Mutating a nanobody against a Roseibium SRPBCC protein

The target was an SRPBCC domain-containing protein from Roseibium sp., possibly a single domain of it. Its site combined a helical surface with neighbouring strands and loops, rich in aromatic and methionine side chains. Every structure and outcome here was computed, so the comparisons reflect predictions rather than measured affinities.

Target sequence: MTLEKSVSIAVTSNAVFNALTSPQEIVKHFPFEAVTSDCREDGEITFQGAVNGVPFTDYGRITRFEPGKAFAYRYWSTNHGTERRPENELEVRYEIVAGQDQTHLKVVQDRISSPDYFDMMNTAWDHLLGALKQNLESRS

Starting nanobody: EVQLVESGGGLVQTGDSLRLSCAASGSIANFAIMAWFRQAPGKQRELVARVSNDDDIGYADFAKVRFTISRDTAKQTVYLQMSSLRPEDTAVYYCAVFLGFSIYWGQGTQVTVSS

Predicted structure:
């Protein structure tokens, strides 16, 4: 199953791209404790965090890395309750288009395996993108 | 770090009621959906109930009549009121929070229903 969401953010396209791709920026906007990234197509990206002190890792492979324009990866998490296999991986794709006074961000999440997960993720993306917009716009 | 603290589980008799609680805290800045899942021995984890910030509620078919989910947004807490409990409700009950691309799971609370 595939979902799509869009938001307009009153910052530059490079600021949006950095917020999604830079390890130092990602930890400011998302509940991860550490991020490592090759910052290139076909490179690796990992996200580390903890729930109730129990560590987890998201293992990703970057499938698109176009500064200011696009970022995508396939990933699997130790916290998903599945075996680490290609059929259990999820995919996130970001598309960024610079406008006159704002940047348009589209997110596509693919490979969602159940209607219940799709419904919950669909709503959660709205709130995550709204918070990202607010955080980035408040820096100026 | 995300914290999801479940409580309220225990050993009860068939027909009893229990109220589960899950308090969320830490770096969960923008979650919109809190949910309860359960996992019985030898089975996959399954949705029980979910609630959004706008009180949009969903239930699994087995839970529709006997279970009630609610959310206290000010406390970042979700509740599951379980009534008319049956032995088949025996499971570990997990709190979950959905944050866009990711799901965060608590450690679970055991509910055991004896005949």
């Amino acid at each position: 199953m595939t979902l799509e969401k869009s938001v307009s953010i009153a910052v530059t396209s490079n600021a949006v791209f950095n917020a999604l791709t830079s390890p130092q920026e990602i930890v400011k906007h998302f509940p991860f404790e550490a991020v490592t990234s090759d910052c290139r197509e076909d490179g690796e990206i990992t996200f580390q965090g903890a729930v109730n002190g129990v560590p987890f890792t998201d293992y990703g492979r970057i499938t698109r890395f176009e500064p200011g324009k696009a970022f995508a990866y396939r990933y699997w998490s130790t916290n998903h309750g599945t075996e680490r296999r290609p059929e259990n991986e999820l995919e996130v794709r970001y598309e960024i288009v610079a406008g006159q006074d704002q940047t348009h961000l589209k997110v596509v999440q693919d490979r969602i395996s159940s209607p219940d997960y799709f419904d919950m993720m669909n709503t959660a993306w709205d709130h995550l993108l709204g918070a990202l917009k607010q955080n980035l716009e408040s820096r100026s | 770090e995300v914290q999801l603290v479940e409580s309220g589980g225990g050993l009860v008799q068939t027909g009893d009621s229990l109220r589960l609680s899950c308090a969320a805290s830490g770096s969960i800045a923008n979650f919109a959906i809190m949910a309860w899942f359960r996992q019985a021995p030898g089975k996959q984890r399954e949705l029980v109930a979910r609630v959004s910030n706008d009180d949009d509620i969903g239930y699994a078919d087995f839970a529709k009549v006997r279970f009630t989910i609610s959310r206290d947004t000010a406390k970042q807490t979700v509740y599951l009121q379980m009534s008319s409990l049956r032995p088949e409700d025996t499971a570990v009950y997990y709190c979950a929070v959905f944050l866009g691309f990711s799901i965060y799971w608590g450690q679970g609370t055991q509910v055991t229903v004896s005949s």

Numbering runs sequentially along each chain rather than following an antibody scheme. All mutations were in the binder, each mutant being built on the running best, initially the starting nanobody.

R50P replaced a CDR2 arginine that formed a salt bridge with target Asp119 and lay against Met120. With proline introduced, binding was predicted to weaken. Pro50 met target Thr123 instead, and the pose shifted. Losing the charge pair probably hurt, though proline may also have strained the backbone.

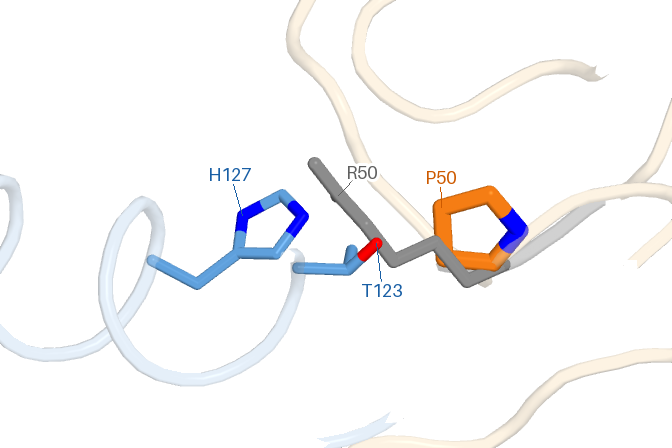
R50P near target Thr123 and His127, with the old binder overlaid on the new pose, the old side chain gray, the new orange and target residues blue. Each close-up shows one of several predicted models, with close polar atoms joined by dashes; the description keeps to bonds found in a majority of the models.

N30D changed a CDR1 asparagine that only grazed target His127. Compared with the running best, it produced equivalent predicted binding. Asp30 found no lasting partner, suggesting the position was too peripheral for its charge to matter.

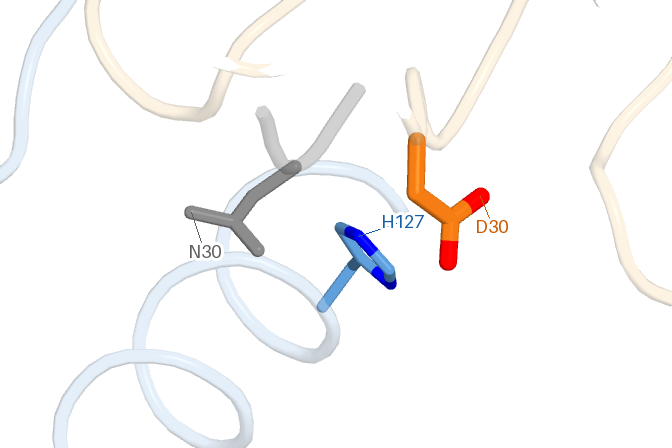
N30D near target His127, with the old binder overlaid on the new pose.

A32L enlarged a CDR1 alanine resting on target Ala124 and His127. The mutant's predicted affinity sank below the running best. No reliable pose emerged, but a plausible reading is that the helix left little room for a larger side chain.

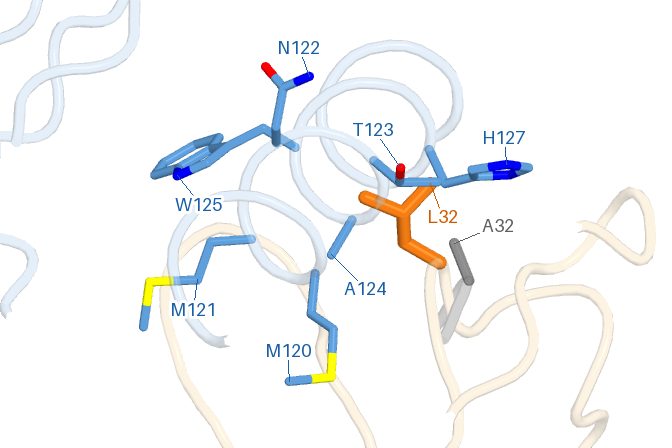
A32L overlaid on the earlier pose, beside target Thr123, Ala124 and His127.

G100N and F101S came together in CDR3. Gly100 had skimmed target Met121, Trp125 and their neighbours, while Phe101 nestled among target Phe30, Phe32, Val92 and Trp125. Relative to the running best, modelled binding deteriorated. Asn100 reached the two phenylalanines and Ser101 hydrogen-bonded to target Tyr75, but the ring's packing was gone. Either mutation could have been responsible.

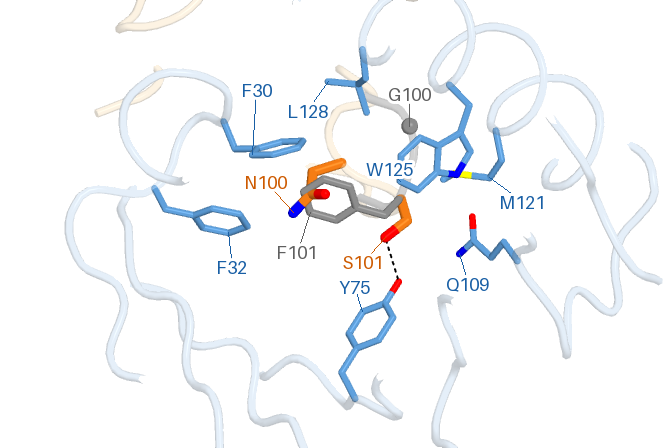
G100N and F101S among target Phe30, Phe32, Tyr75 and Trp125.

Y104Q removed a CDR3 ring lying on target Pro31, Val51 and Phe56. The predicted consequence for complex formation was negligible. Gln104 retained Val51 and Phe56 and hydrogen-bonded to target Asn79, perhaps compensating for the ring.

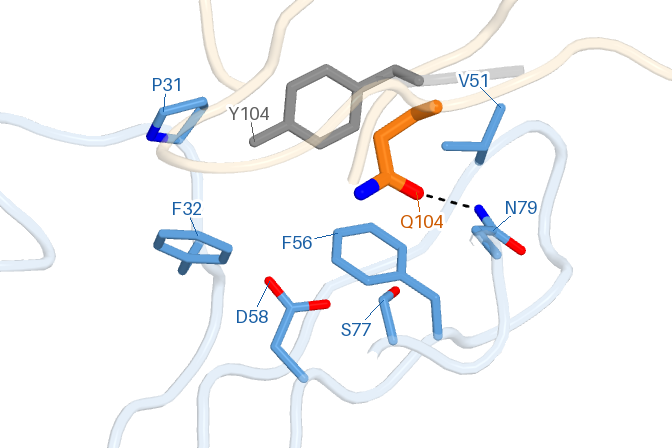
Y104Q with target Pro31, Val51, Phe56 and Asn79.

G100L and F101Y enlarged both the lightly touching glycine and the phenylalanine in the target's aromatic pocket. For this binder, the pair hindered predicted binding. Leu100 contacted target Phe30, Trp125 and Leu128, and Tyr101 hydrogen-bonded to target Tyr73, while the binder's Ile103 lost target Met121. The added bulk may have unsettled the surrounding fit.

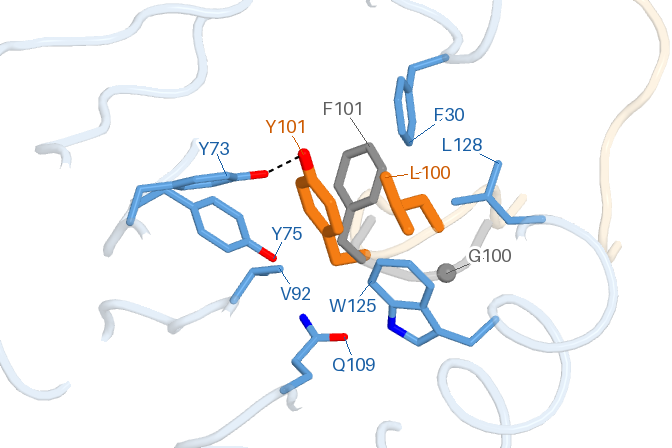
G100L and F101Y among target Phe30, Tyr73, Tyr75 and Trp125.

N30S and I103L altered the asparagine near target His127 and a CDR3 isoleucine lying against target Tyr117 and Met121. With both introduced, binding was expected to stay about the same. Ser30 made no stable contact. Leu103 kept Tyr117 and a backbone hydrogen bond to target Asn79 while trading Met121 for Met120, apparently an even exchange.

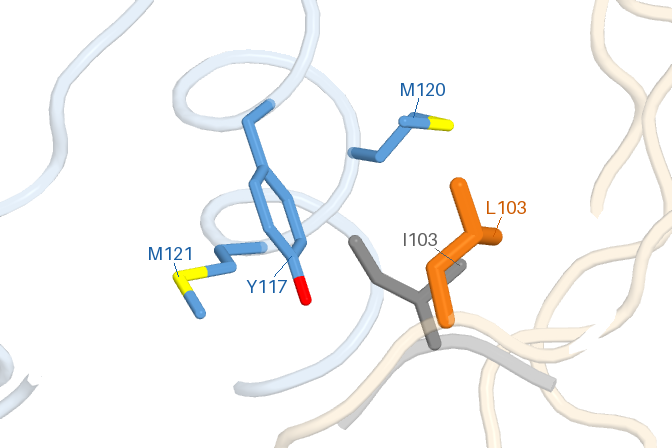
I103L beside target Tyr117, Met120 and Met121.

G100N alone added a side chain where glycine had brushed target Met121, Ala124 and Trp125. Compared with the running best, it produced looser predicted binding. Asn100 scarcely reached target Phe30, and the binder's Phe101 lost target Phe32. Glycine's small size or backbone freedom probably helped seat the neighbouring ring.

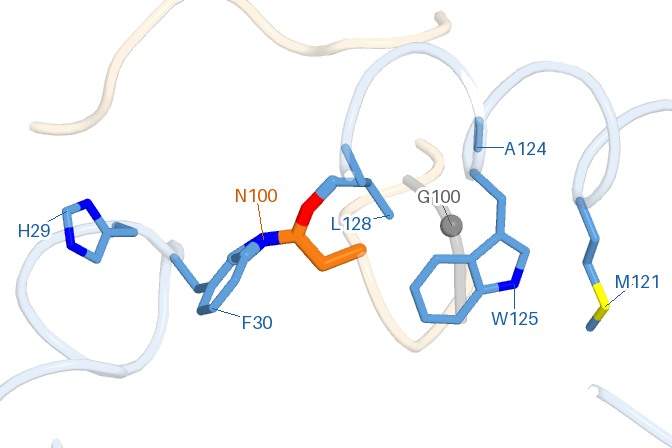
G100N with target Phe30, Met121, Ala124 and Trp125.

S27V replaced a CDR1 serine in faint contact with target Pro31. The mutant's computed affinity stayed level with the running best. Val27 had no consistent partner, so its extra hydrophobic surface presumably went unused.

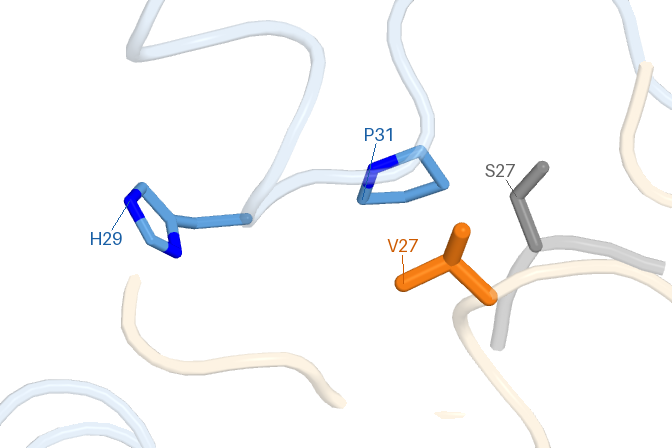
S27V near target His29 and Pro31.

F98R put a charge in place of a CDR3 phenylalanine pressed against target Tyr117 and Met120. Relative to the running best, predicted binding deteriorated. The pose was too uncertain to give contacts, though burying arginine against this nonpolar patch would probably be costly.

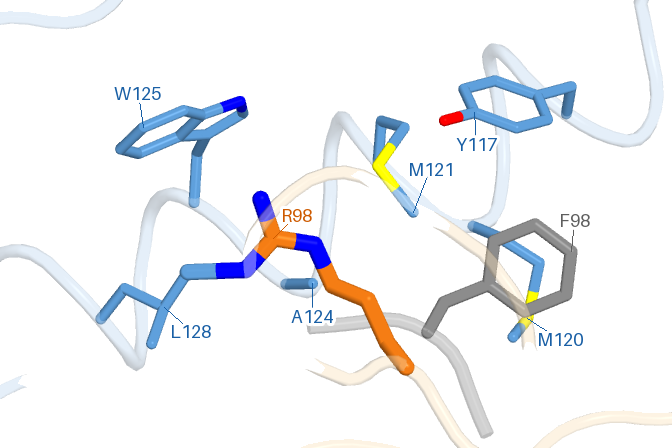
F98R with target Tyr117, Met120, Met121 and Ala124.

R50S and G100S changed both the arginine paired with target Asp119 and the glycine skimming target Trp125. The predicted consequence for complex formation was a large loss. No dependable pose resulted. Both positions had already resisted substitution, so the damage may have accumulated, but the shares could not be separated.

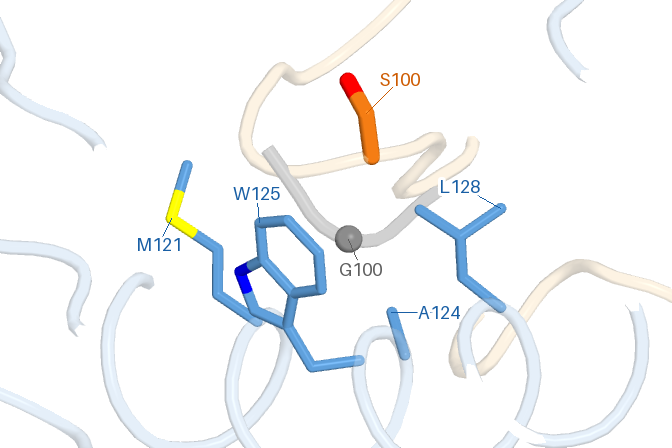
G100S overlaid on the earlier pose, beside target Met121, Ala124, Trp125 and Leu128.

A32K placed lysine where alanine had sat against target Ala124 and His127. For this binder, it severely hindered predicted binding. The model again settled on no convincing pose. Crowding would fit both this and the leucine result, with charge perhaps adding a penalty.

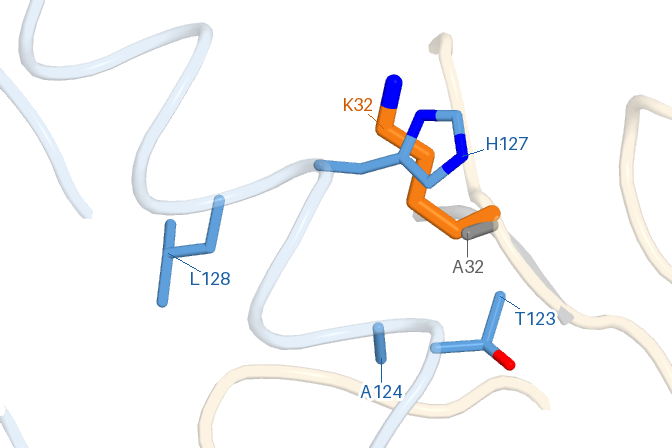
A32K overlaid on the earlier pose, beside target Ala124, His127 and Leu128.

F98L swapped the ring on target Tyr117 and Met120 for a smaller, branched side chain. With leucine introduced, binding was predicted to improve, and this mutant became the running best. Leu98 lay against target Met120, Met121 and Ala124, while the binder's Ile33 gained Ala124 and its Ala35 gained Met120. Leucine probably let the helix sit closer while keeping the patch nonpolar, as arginine could not.

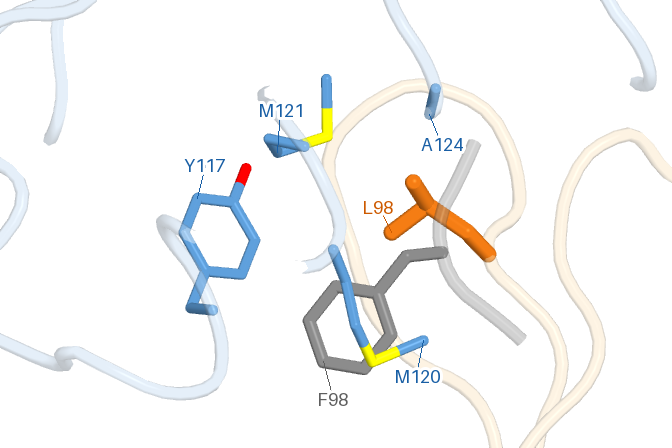
F98L with target Tyr117, Met120, Met121 and Ala124.

I33V and D54Q changed a CDR1 isoleucine on target Met120, Thr123 and Ala124, and a CDR2 aspartate against target His127. Compared with the running best, they produced tighter predicted binding, and both were carried forward alongside F98L. Val33 kept the same partners and Gln54 only brushed His127. The contacts did not explain the gain, and neither mutation was tried alone.

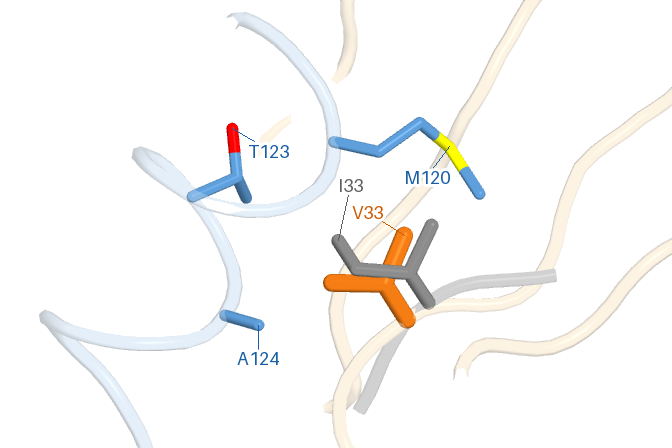
I33V beside target Met120, Thr123 and Ala124.

F101R replaced the phenylalanine, by now surrounded by target Tyr73, Tyr75, Val92, Met121 and Trp125. The mutant's predicted affinity sank far below the running best. Arg101 formed a salt bridge with target Asp58 and a hydrogen bond with Tyr73, but lost Val92 and Trp125. Those polar bonds probably could not repay the cost of burying a charge and removing the ring.

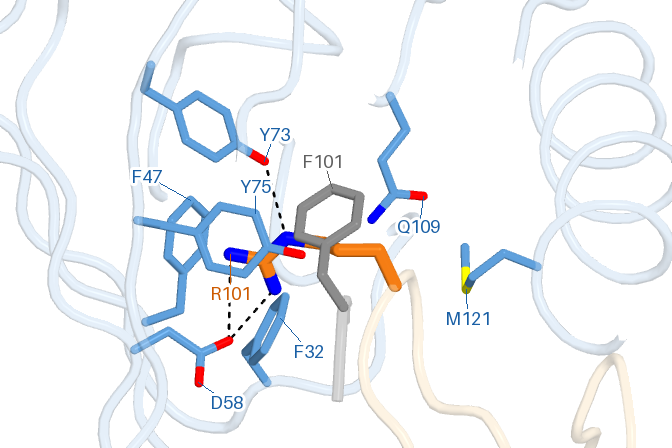
F101R among target Phe47, Asp58, Tyr73, Tyr75 and Met121.

A32L and F101R together changed the alanine on target Ala124 and His127 and that same pocket phenylalanine. Relative to the running best, modelled binding deteriorated sharply. Leu32 met target Ala124 and Leu128, and Arg101 again paired with Asp58. The pose shifted and the binder's Glu1 lost its hold, consistent with two mutations that had each been unfavourable alone.

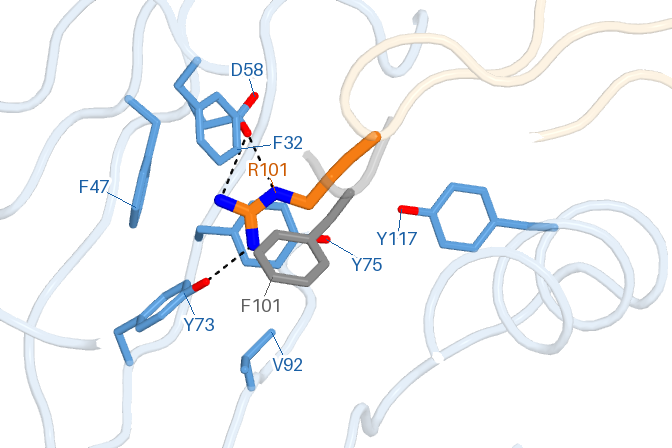
F101R with target Asp58, Tyr73, Tyr75 and Val92.

L99H and F101R altered a CDR3 leucine on target Pro31 and Phe56, along with the ring in the aromatic pocket. The predicted consequence for complex formation was a loss. In a shifted pose, His99 kept only Pro31, while Arg101 reached target Asp58, Val92 and Trp125. Retaining some pocket packing may explain why the drop was smaller than with F101R alone.

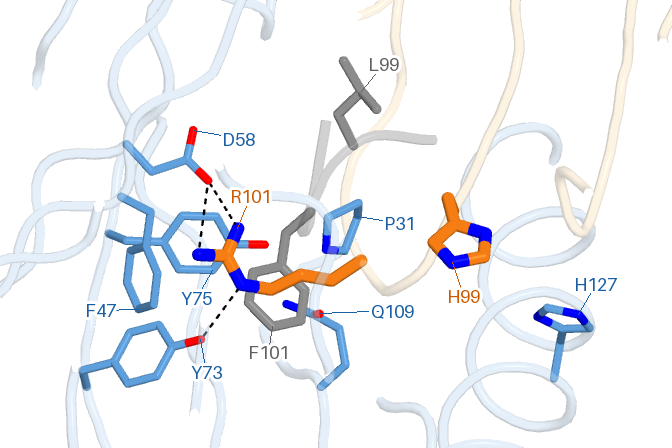
L99H and F101R with target Pro31, Asp58, Tyr73 and Tyr75.

L99H and I103L changed the leucine on target Pro31 and Phe56 and the isoleucine on target Tyr117 and Met120. For this binder, the pair greatly hindered predicted binding. Both new residues kept those partners, and His99 even hydrogen-bonded to the backbone of Pro31, so the contacts offered little explanation. Histidine was the likelier suspect, although I103L had been tolerated only in a different background.

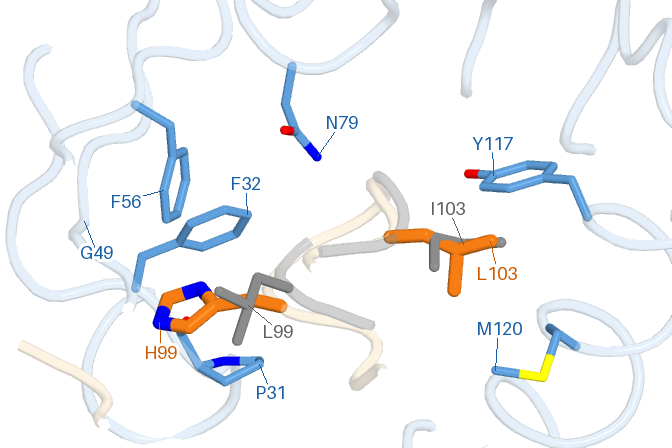
L99H and I103L with target Pro31, Phe56, Tyr117 and Met120.

The best design overall carried I33V, D54Q and F98L. It was predicted to bind far better than the starting nanobody, with moderate confidence in the modelled interface.

Final sequence: EVQLVESGGGLVQTGDSLRLSCAASGSIANFAVMAWFRQAPGKQRELVARVSNQDDIGYADFAKVRFTISRDTAKQTVYLQMSSLRPEDTAVYYCAVLLGFSIYWGQGTQVTVSS

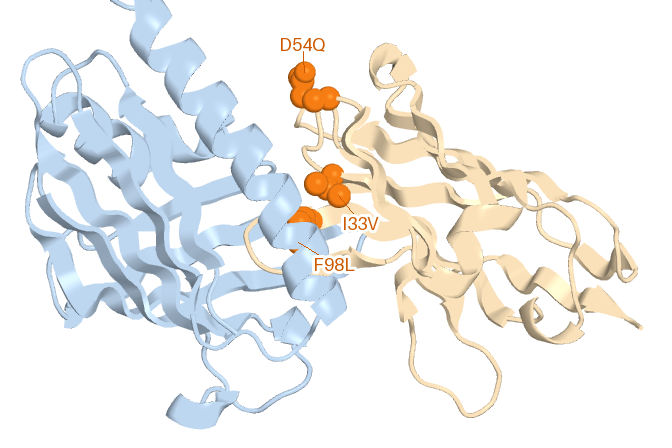
The final complex, with the target pale blue, the binder pale orange and the side chains changed from the start as orange spheres.

The predictions favoured a binder that fitted closely against the target's helix at Met120 to Ala124. That meant alanine at binder position 32, leucine at 98, and valine at 33 in combination with Gln54. Binder Arg50 paired with target Asp119, and binder Phe101 filled the aromatic pocket, with Gly100 beside it. Binder Leu99 and Ile103 supplied nonpolar packing on either side, while framework residues at the N-terminus, never varied, hydrogen-bonded to the target around Ala50 to Gly53. Binder positions 27, 30 and 104 tolerated the substitutions tried. The models argued against bulk at 32, any side chain tried at 100, arginine at 98 or 101, giving up Arg50, and probably histidine at 99. New hydrogen bonds or salt bridges did not rescue mutants that disturbed the nonpolar fit.